Design review of a minibinder against a GNAT family acetyltransferase

The target is an acetyltransferase (GNAT) family protein from Alphaproteobacteria.

Target sequence: MSCTYRLAKQRDGEACARIIQDWATETPWLGPVNSFEQLVEFWAGCLHNVETSWVAEVDGKVVGFCVREDDNLSGLYVARGFRDLGIGKQLLDLAKEDRDWITVWAYDENPRAREFYRREGCVEISREVEEDTRLIDVEHRWTRSK

Starting binder sequence: RRSVMHPLKLMHAFQKKLERSDDPEEVFIRLFDLARRRGFSYSFIRNVFRVLSGDLPGVEELLERLIEEDKRR

Folding the sequences together gives this model.
């Protein structure tokens, strides 16, 4: 099976919301998230307004996505069952392509994401406690060599 | 200018605040101030306002006023 990559479209909002909902379900420390309908509306709006977004497809199905707003990677997610296949790296490389640096936040409680970003050349530069959730969010930065 | 809260948790946190508030306008003002301080774009904030407002009247007008005031700073 091959994976293909394309710019995201507004219609991908439902697939993106499903990936997020599945991740939240498997991630007890994250706590509750908005309704599926709100997630669809949110991600469709992001994808409509932010033209630096990509999706990964396998067999015509969206299995991963990322959204970059200027220098900030607002989201990078890969569906369960498709992780560890290089999809996250390819999406991140697409987000890096026209930048000299990007910033991405990953929760301290998410060791898989933190290890992924470290492996992909990001360094931790700050930490903050989110007031409402009390989760520790860790800022990572990738900077292009040279 | 940094984003310190994931979009998912920002929306959920403020959904809960709206559910418990007698003053939804105050909640949206606090959301705007937090999001701007953390570096979120006007487009992102407009999207969050739209999702959270549902059918509440006056939220779009409030947002445009907040944006105009923010641009003057």

All structures and binding effects described here are computational predictions, not experimental measurements.

The first mutant combines Met5Arg and Lys9Ile in the binder's first helix. Met5 rests against target Glu130, while Lys9 lies along target Leu30, Tyr107 and Thr133 and hydrogen-bonds to the backbone of Leu30 and Pro32. Predicted affinity decreases. Arg5 finds target Trp105 and a salt bridge with Glu128, and Ile9 keeps the packing but cannot make the hydrogen bonds. Their loss may contribute, though either change could be responsible.

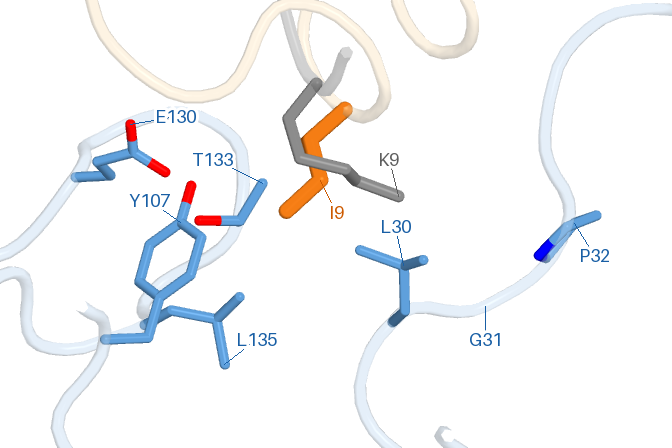
Lys9Ile near target Leu30, Pro32, Tyr107 and Thr133, with the old side chain in gray, the new one in orange and target residues in blue. Here and below, any dashes link polar atoms that lie close in one sampled model; the text goes by what most predictions agree on, which may be fewer bonds.

Ser3Ala alters a residue in the binder's opening loop that touches target Trp105, and Arg50Lys replaces a third-helix residue that forms a salt bridge with target Glu41. Predicted affinity is essentially unchanged, so the starting design remains the current lead. Ala3 hydrogen-bonds to Trp105 through its backbone, while Lys50 only grazes Glu41. The salt bridge appears dispensable here.

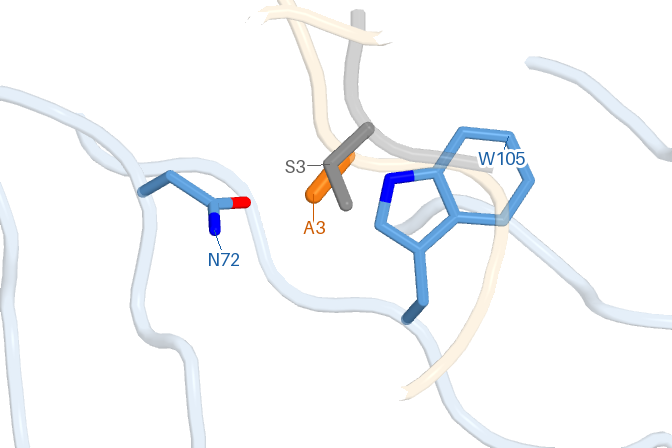
Ser3Ala beside target Asn72 and Trp105.

His6Phe and Ala13Glu both fall in the first helix. His6 sits against target Trp105, Ala106 and Tyr107 and hydrogen-bonds to Trp105, Tyr107, Glu130 and Asp137; Ala13 touches target Asp132. This mutant is expected to be a weaker binder. The pose shifts, Phe6 has no stable contact, and Glu13 lies against target Thr133. Phenylalanine lacks the ring nitrogens that let histidine engage polar partners, and a new carboxylate near Asp132 may add repulsion.

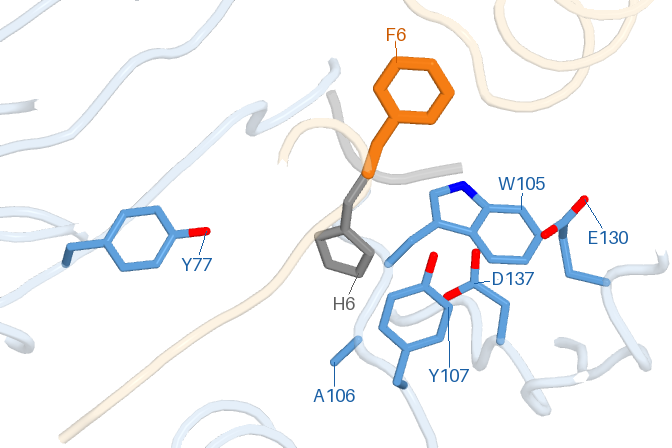
His6Phe among target Trp105, Tyr107, Glu130 and Asp137.

Ser3Gln is paired with Val51Tyr. Ser3 touches target Trp105, and Val51, in the third helix, nestles against Gln38, Glu41 and Phe42 on a target helix. Predicted affinity decreases sharply. The mutant cannot be placed reliably on the target, so contacts offer no explanation. Both side chains grow, making crowding plausible at either site.

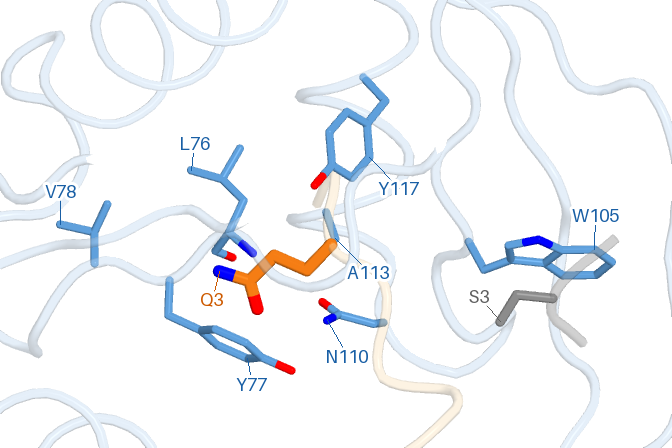
Ser3Gln, with the mutant overlaid on the earlier design's pose, near target Tyr77, Trp105 and Asn110.

Leu8Gly and Arg50Gly remove two helical side chains, one packed against target Ile20 and Trp23, the other paired with target Glu41. A much weaker binder is predicted. The binder shifts, with Gly8 only brushing target Val33, Asn34 and Leu39 and Gly50 scarcely reaching Glu41. Since Lys50 gave up the salt bridge without evident cost, the space emptied at position 8 is the likelier cause, although glycine can also destabilize either helix.

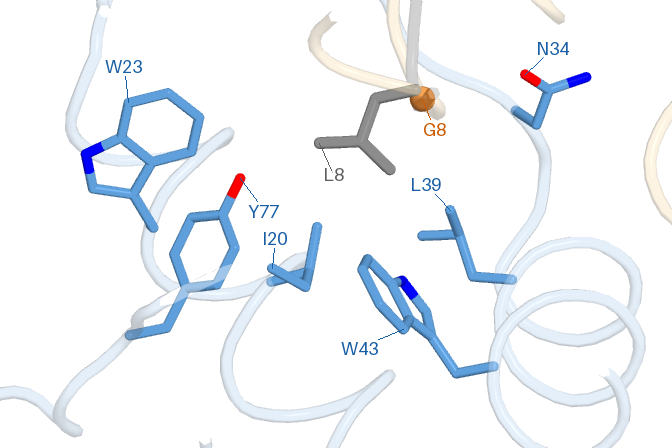
Leu8Gly near target Ile20, Trp23, Leu39 and Trp43.

The next mutant carries Met5Tyr and Arg38Glu. Met5 contacts target Glu130, whereas Arg38, in the binder's second helix, is only just within reach of target Glu128. Predicted affinity stays about level, and neither change is kept. Tyr5 packs against and hydrogen-bonds to target Asp132, Glu38 makes no lasting contact, and binder Lys9 now touches Glu130. Position 5 seems able to trade one acidic neighbor for another.

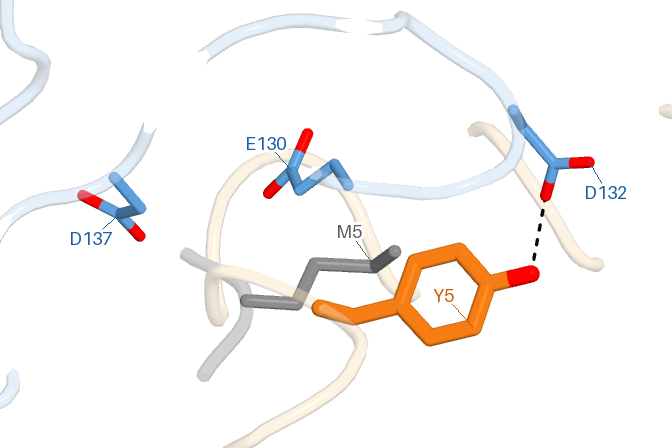
Met5Tyr near target Glu130, Asp132 and Asp137.

Arg38Met changes the same peripheral residue, together with Asn47Tyr in the third helix. Asn47 lies against target Phe42 and Gly45 and hydrogen-bonds to the Phe42 backbone. The result is expected to be a far weaker binder, and no trustworthy pose emerges. Because position 38 tolerated glutamate, suspicion falls on Tyr47, whose ring may not fit where a short amide approaches the target's main chain.

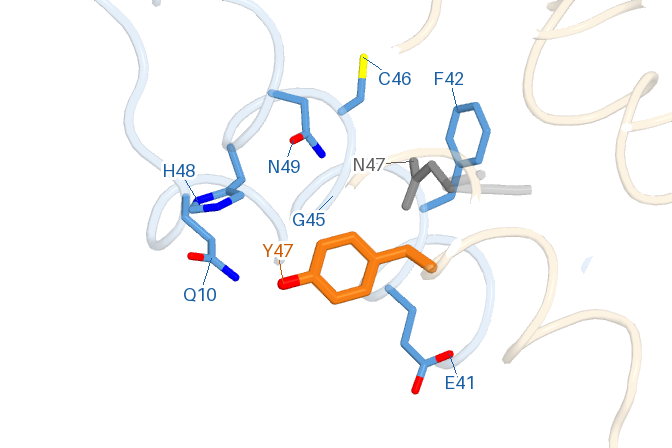
Asn47Tyr beside target Phe42, Gly45, Cys46 and Asn49.

Ser43Lys, in the third helix, and Arg73Glu, at the binder's C-terminus, replace residues with no consistent target contact. There is no appreciable change in predicted affinity, and the current lead stands. Lys43 reaches the backbone of target His48, while Glu73 stays clear of the target. A hydrogen bond at this edge may gain little over bonding with water.

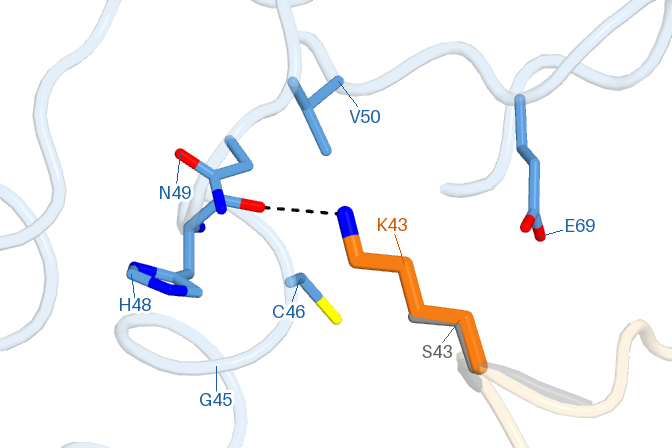
Ser43Lys near target His48, Asn49 and Glu69.

Arg1Gly removes an N-terminal side chain that has no regular partner, and Phe44Met replaces a third-helix ring packed against target Phe42. Predicted affinity increases, and this mutant becomes the current lead. Met44 retains Phe42 and extends to target Cys46 and Glu69, while Gly1 lightly touches target Asp71 and Arg141. Binder Leu8 loses contact with target Trp23. Flexible methionine may follow this surface better than a rigid ring, though Gly1 could share the credit.

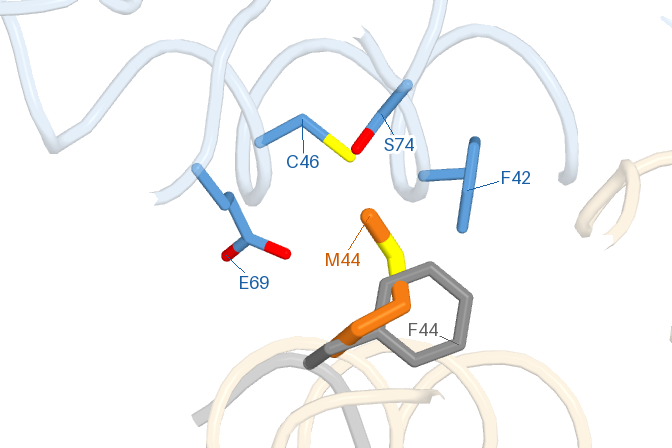
Phe44Met among target Phe42, Cys46, Glu69 and Ser74.

Met44Phe restores the ring at the site bordered by target Phe42, Cys46 and Glu69, while Arg72Glu changes a fourth-helix residue with no settled target contact. Relative to the current lead, predicted affinity decreases. Phe44 keeps Phe42 and Glu69 but misses Cys46, and the pose moves, letting binder Arg38 pair with target Glu130. This supports a preference for methionine, with the caveat that the charge reversal at position 72 may also matter.

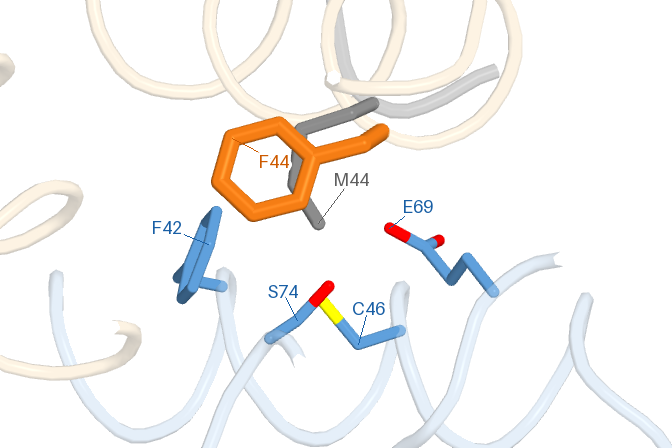
Met44Phe among target Phe42, Cys46, Glu69 and Ser74.

Asn47His and Arg50Glu share the third helix. Asn47 holds its hydrogen bond to the backbone of target Phe42, while Arg50 now only skims target Glu41 and Gly45. This mutant is expected to be a much weaker binder. His47 spreads to target Cys46 and Asn49 and hydrogen-bonds to Gly45 and Asn49, but loses the Phe42 bond. Glu50 puts a negative charge near Glu41. The lost bond or charge repulsion could outweigh the added contacts.

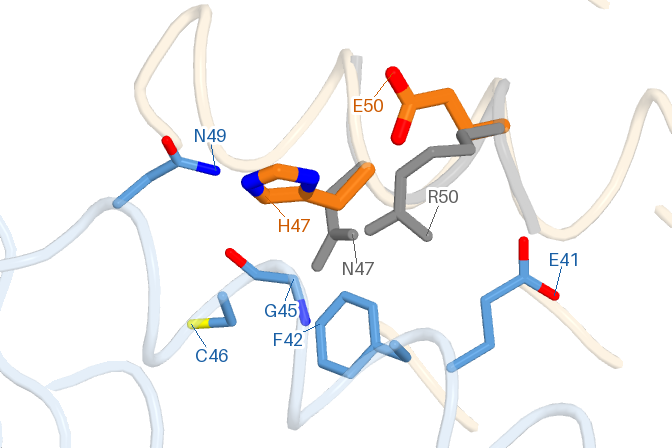
Asn47His and Arg50Glu along target Glu41, Phe42, Gly45 and Asn49.

His12Tyr and Gln15Asp lie farther along the first helix. His12 covers the target loop of Pro32, Val33 and Asn34, with a backbone hydrogen bond to Asn34, and Gln15 hydrogen-bonds to target Gln38. A stronger binder is predicted, so both changes enter the current lead. The new residues keep the same partners, and binder His6 gains packing against target Asp137. The contacts hardly explain the gain; the larger ring may cover the loop better, or aspartate may accept the Gln38 hydrogen bond more favorably.

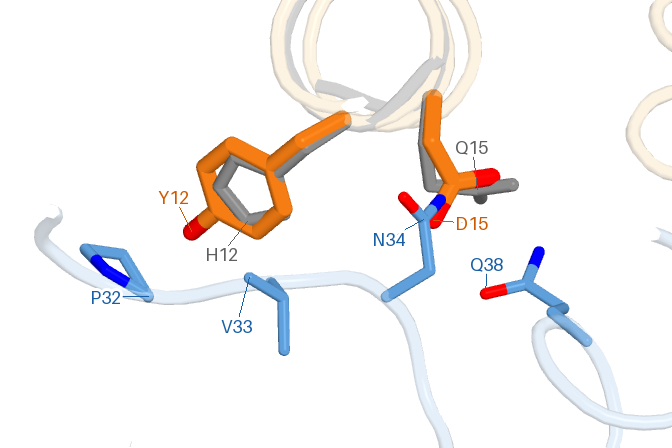
His12Tyr and Gln15Asp against target Pro32, Val33, Asn34 and Gln38.

Pro7Leu and Leu8Gln change neighbors in the first helix, where Pro7 touches target Phe42 and Leu8 now contacts target Ile20 and Val33. Predicted affinity increases, making this the current lead. Leu7 stays on Phe42, while Gln8 packs against target Leu39 and Phe42 and hydrogen-bonds to Trp43. The binder shifts: Val4 moves onto target Phe42 and Trp43, and both Val4 and His6 give up hydrogen bonds with target Trp105. Glutamine may satisfy a polar group in a largely hydrophobic site, and replacing proline may let the helix settle differently, but the effects cannot be separated.

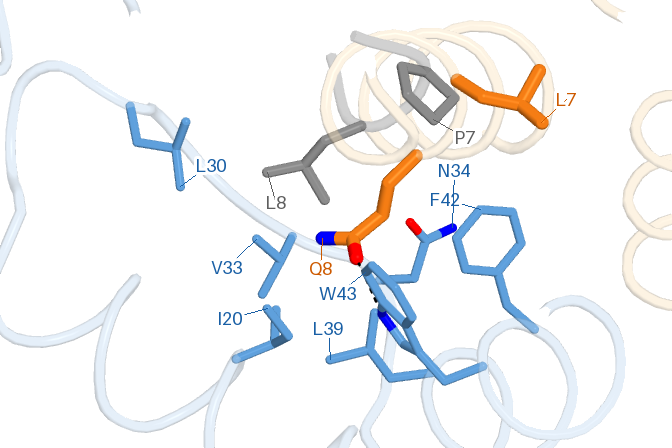
Leu8Gln and Pro7Leu near target Ile20, Leu39, Phe42 and Trp43.

Gly1Ser comes with Gln8Arg. Gly1 is in marginal contact with target Trp105, and Gln8 occupies the site formed by target Leu39, Phe42 and Trp43. Predicted affinity decreases steeply. Ser1 remains marginal, while Arg8 leaves Phe42 and Trp43 to hydrogen-bond with target Gln21 and Asn34. Binder Asp15 and Asn47 lose their hydrogen bonds to target Gln38 and Phe42. Arginine is probably too long and too charged for the site, disturbing contacts elsewhere.

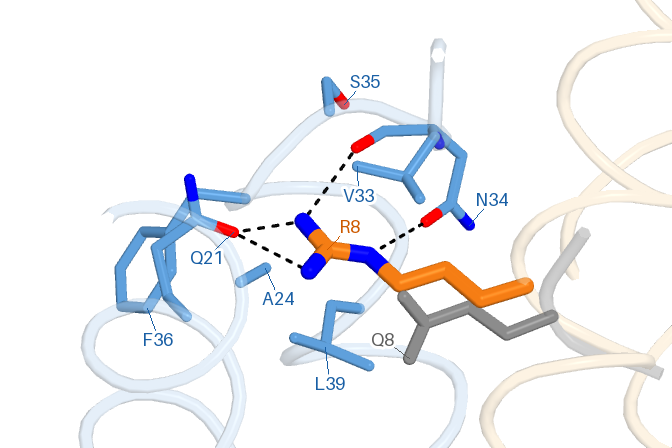
Gln8Arg near target Gln21, Val33, Asn34 and Leu39.

Val4Trp and Lys9Phe put aromatic rings into the first helix. Val4 packs against target Phe42, Trp43 and Ser74, with a main-chain hydrogen bond to Ser74; Lys9 contacts target Thr133 and Leu135 and bonds to the Leu30 backbone. The mutant is expected to bind about as well as the current lead, which is retained. Trp4 adds packing with target Cys46 and Val50 and hydrogen-bonds to Glu69, which binder Ser41 releases. Phe9 trades its hydrogen bond for packing against target Leu30 and Tyr107. Gains and losses may cancel, and the Lys9 bond does not appear essential.

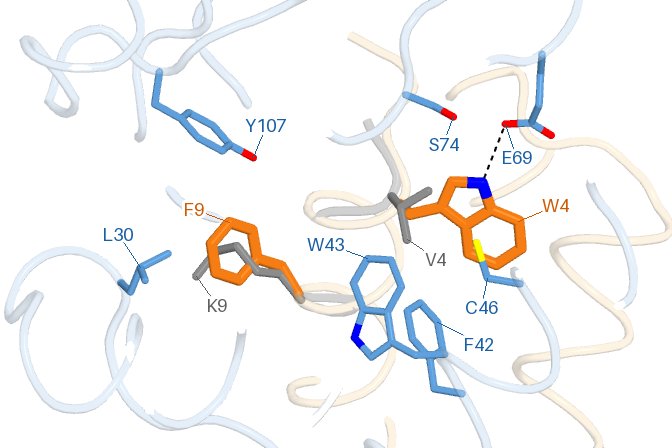
Val4Trp and Lys9Phe among target Leu30, Phe42, Trp43, Glu69 and Tyr107.

Ser3His replaces a residue that lightly brushes target Ser74 and Asp137, and Gln8Tyr replaces the amide bonded to target Trp43. Predicted affinity decreases greatly. His3 lies against target Trp105, Ala106 and Tyr107 and hydrogen-bonds to Asp137. Tyr8 preserves the Trp43 bond and the Leu39 and Phe42 packing, and adds target Ile20. These richer contacts do not account for the result. Bulk may be costly at either position, consistent with the earlier Gln3 and Arg8 mutants.

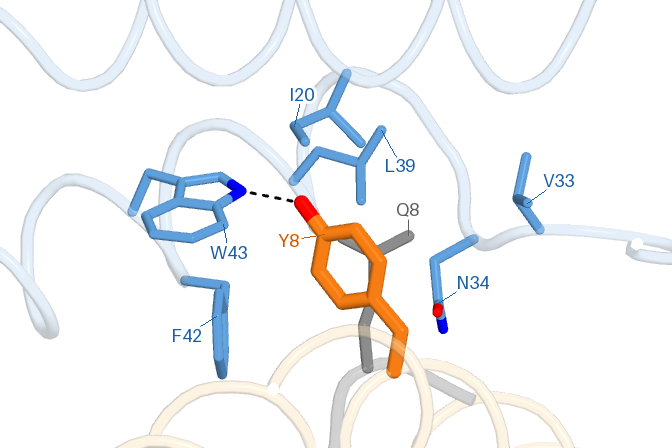
Gln8Tyr among target Ile20, Leu39, Phe42 and Trp43.

Arg38Lys accompanies Asn47Tyr. Binder Arg38 now forms a salt bridge with target Asp132, and Asn47 still bonds to the backbone of target Phe42. A weaker binder is expected. Lys38 loses the salt bridge, while Tyr47 leaves Phe42 for target Gly45, Cys46 and His48, bonding to the Gly45 backbone. Either loss could matter, but every mutant replacing Asn47 lowers predicted affinity, suggesting that the short amide fits best.

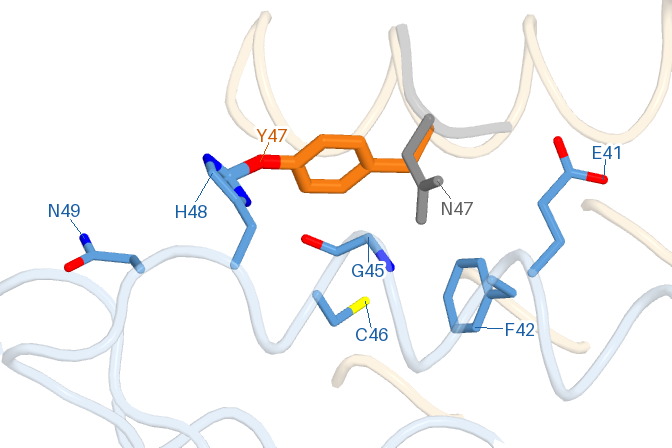
Asn47Tyr beside target Phe42, Gly45, Cys46 and His48.

The best design overall is the lead established by Pro7Leu and Leu8Gln, which also carries Arg1Gly, His12Tyr, Gln15Asp and Phe44Met. It is expected to be a much stronger binder than the starting design, and its interface is predicted with confidence.

Final binder sequence: GRSVMHLQKLMYAFDKKLERSDDPEEVFIRLFDLARRRGFSYSMIRNVFRVLSGDLPGVEELLERLIEEDKRR

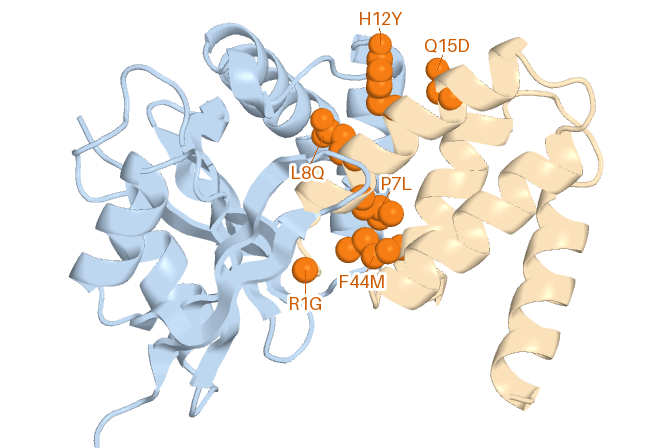
The whole final complex, with the target in pale blue, the binder in pale orange and side chains that differ from the start as orange spheres.

The predictions favor a binder whose first and third helices surround target Phe42. Binder Val4, Leu7, Met11, Val48 and Val51 supply nonpolar packing there, while Met5 covers target Ile20, Trp23, Leu30 and Tyr107. Position 8 does best with a medium-sized, neutral glutamine that bonds to target Trp43, and position 47 with an asparagine that reaches the Phe42 backbone. Methionine is preferred to phenylalanine at position 44, beside target Glu69. Around this core, the modelled interface favors a polar histidine at position 6 near target Glu130, tyrosine at position 12 on the Pro32 to Asn34 loop, and aspartate at position 15 facing target Gln38. Positions 4 and 9 tolerate aromatic rings together, without predicted benefit.

The predictions argue against glycine, arginine or tyrosine at binder position 8, rings at position 47, phenylalanine at position 6, larger side chains at positions 3 and 51, and glycine or glutamate at position 50. Each was tried alongside another change, so the repeated patterns at positions 8 and 47 deserve the most weight. On this target, preserving the close fit around Phe42 and Trp43 appears to matter more to predicted affinity than adding contacts.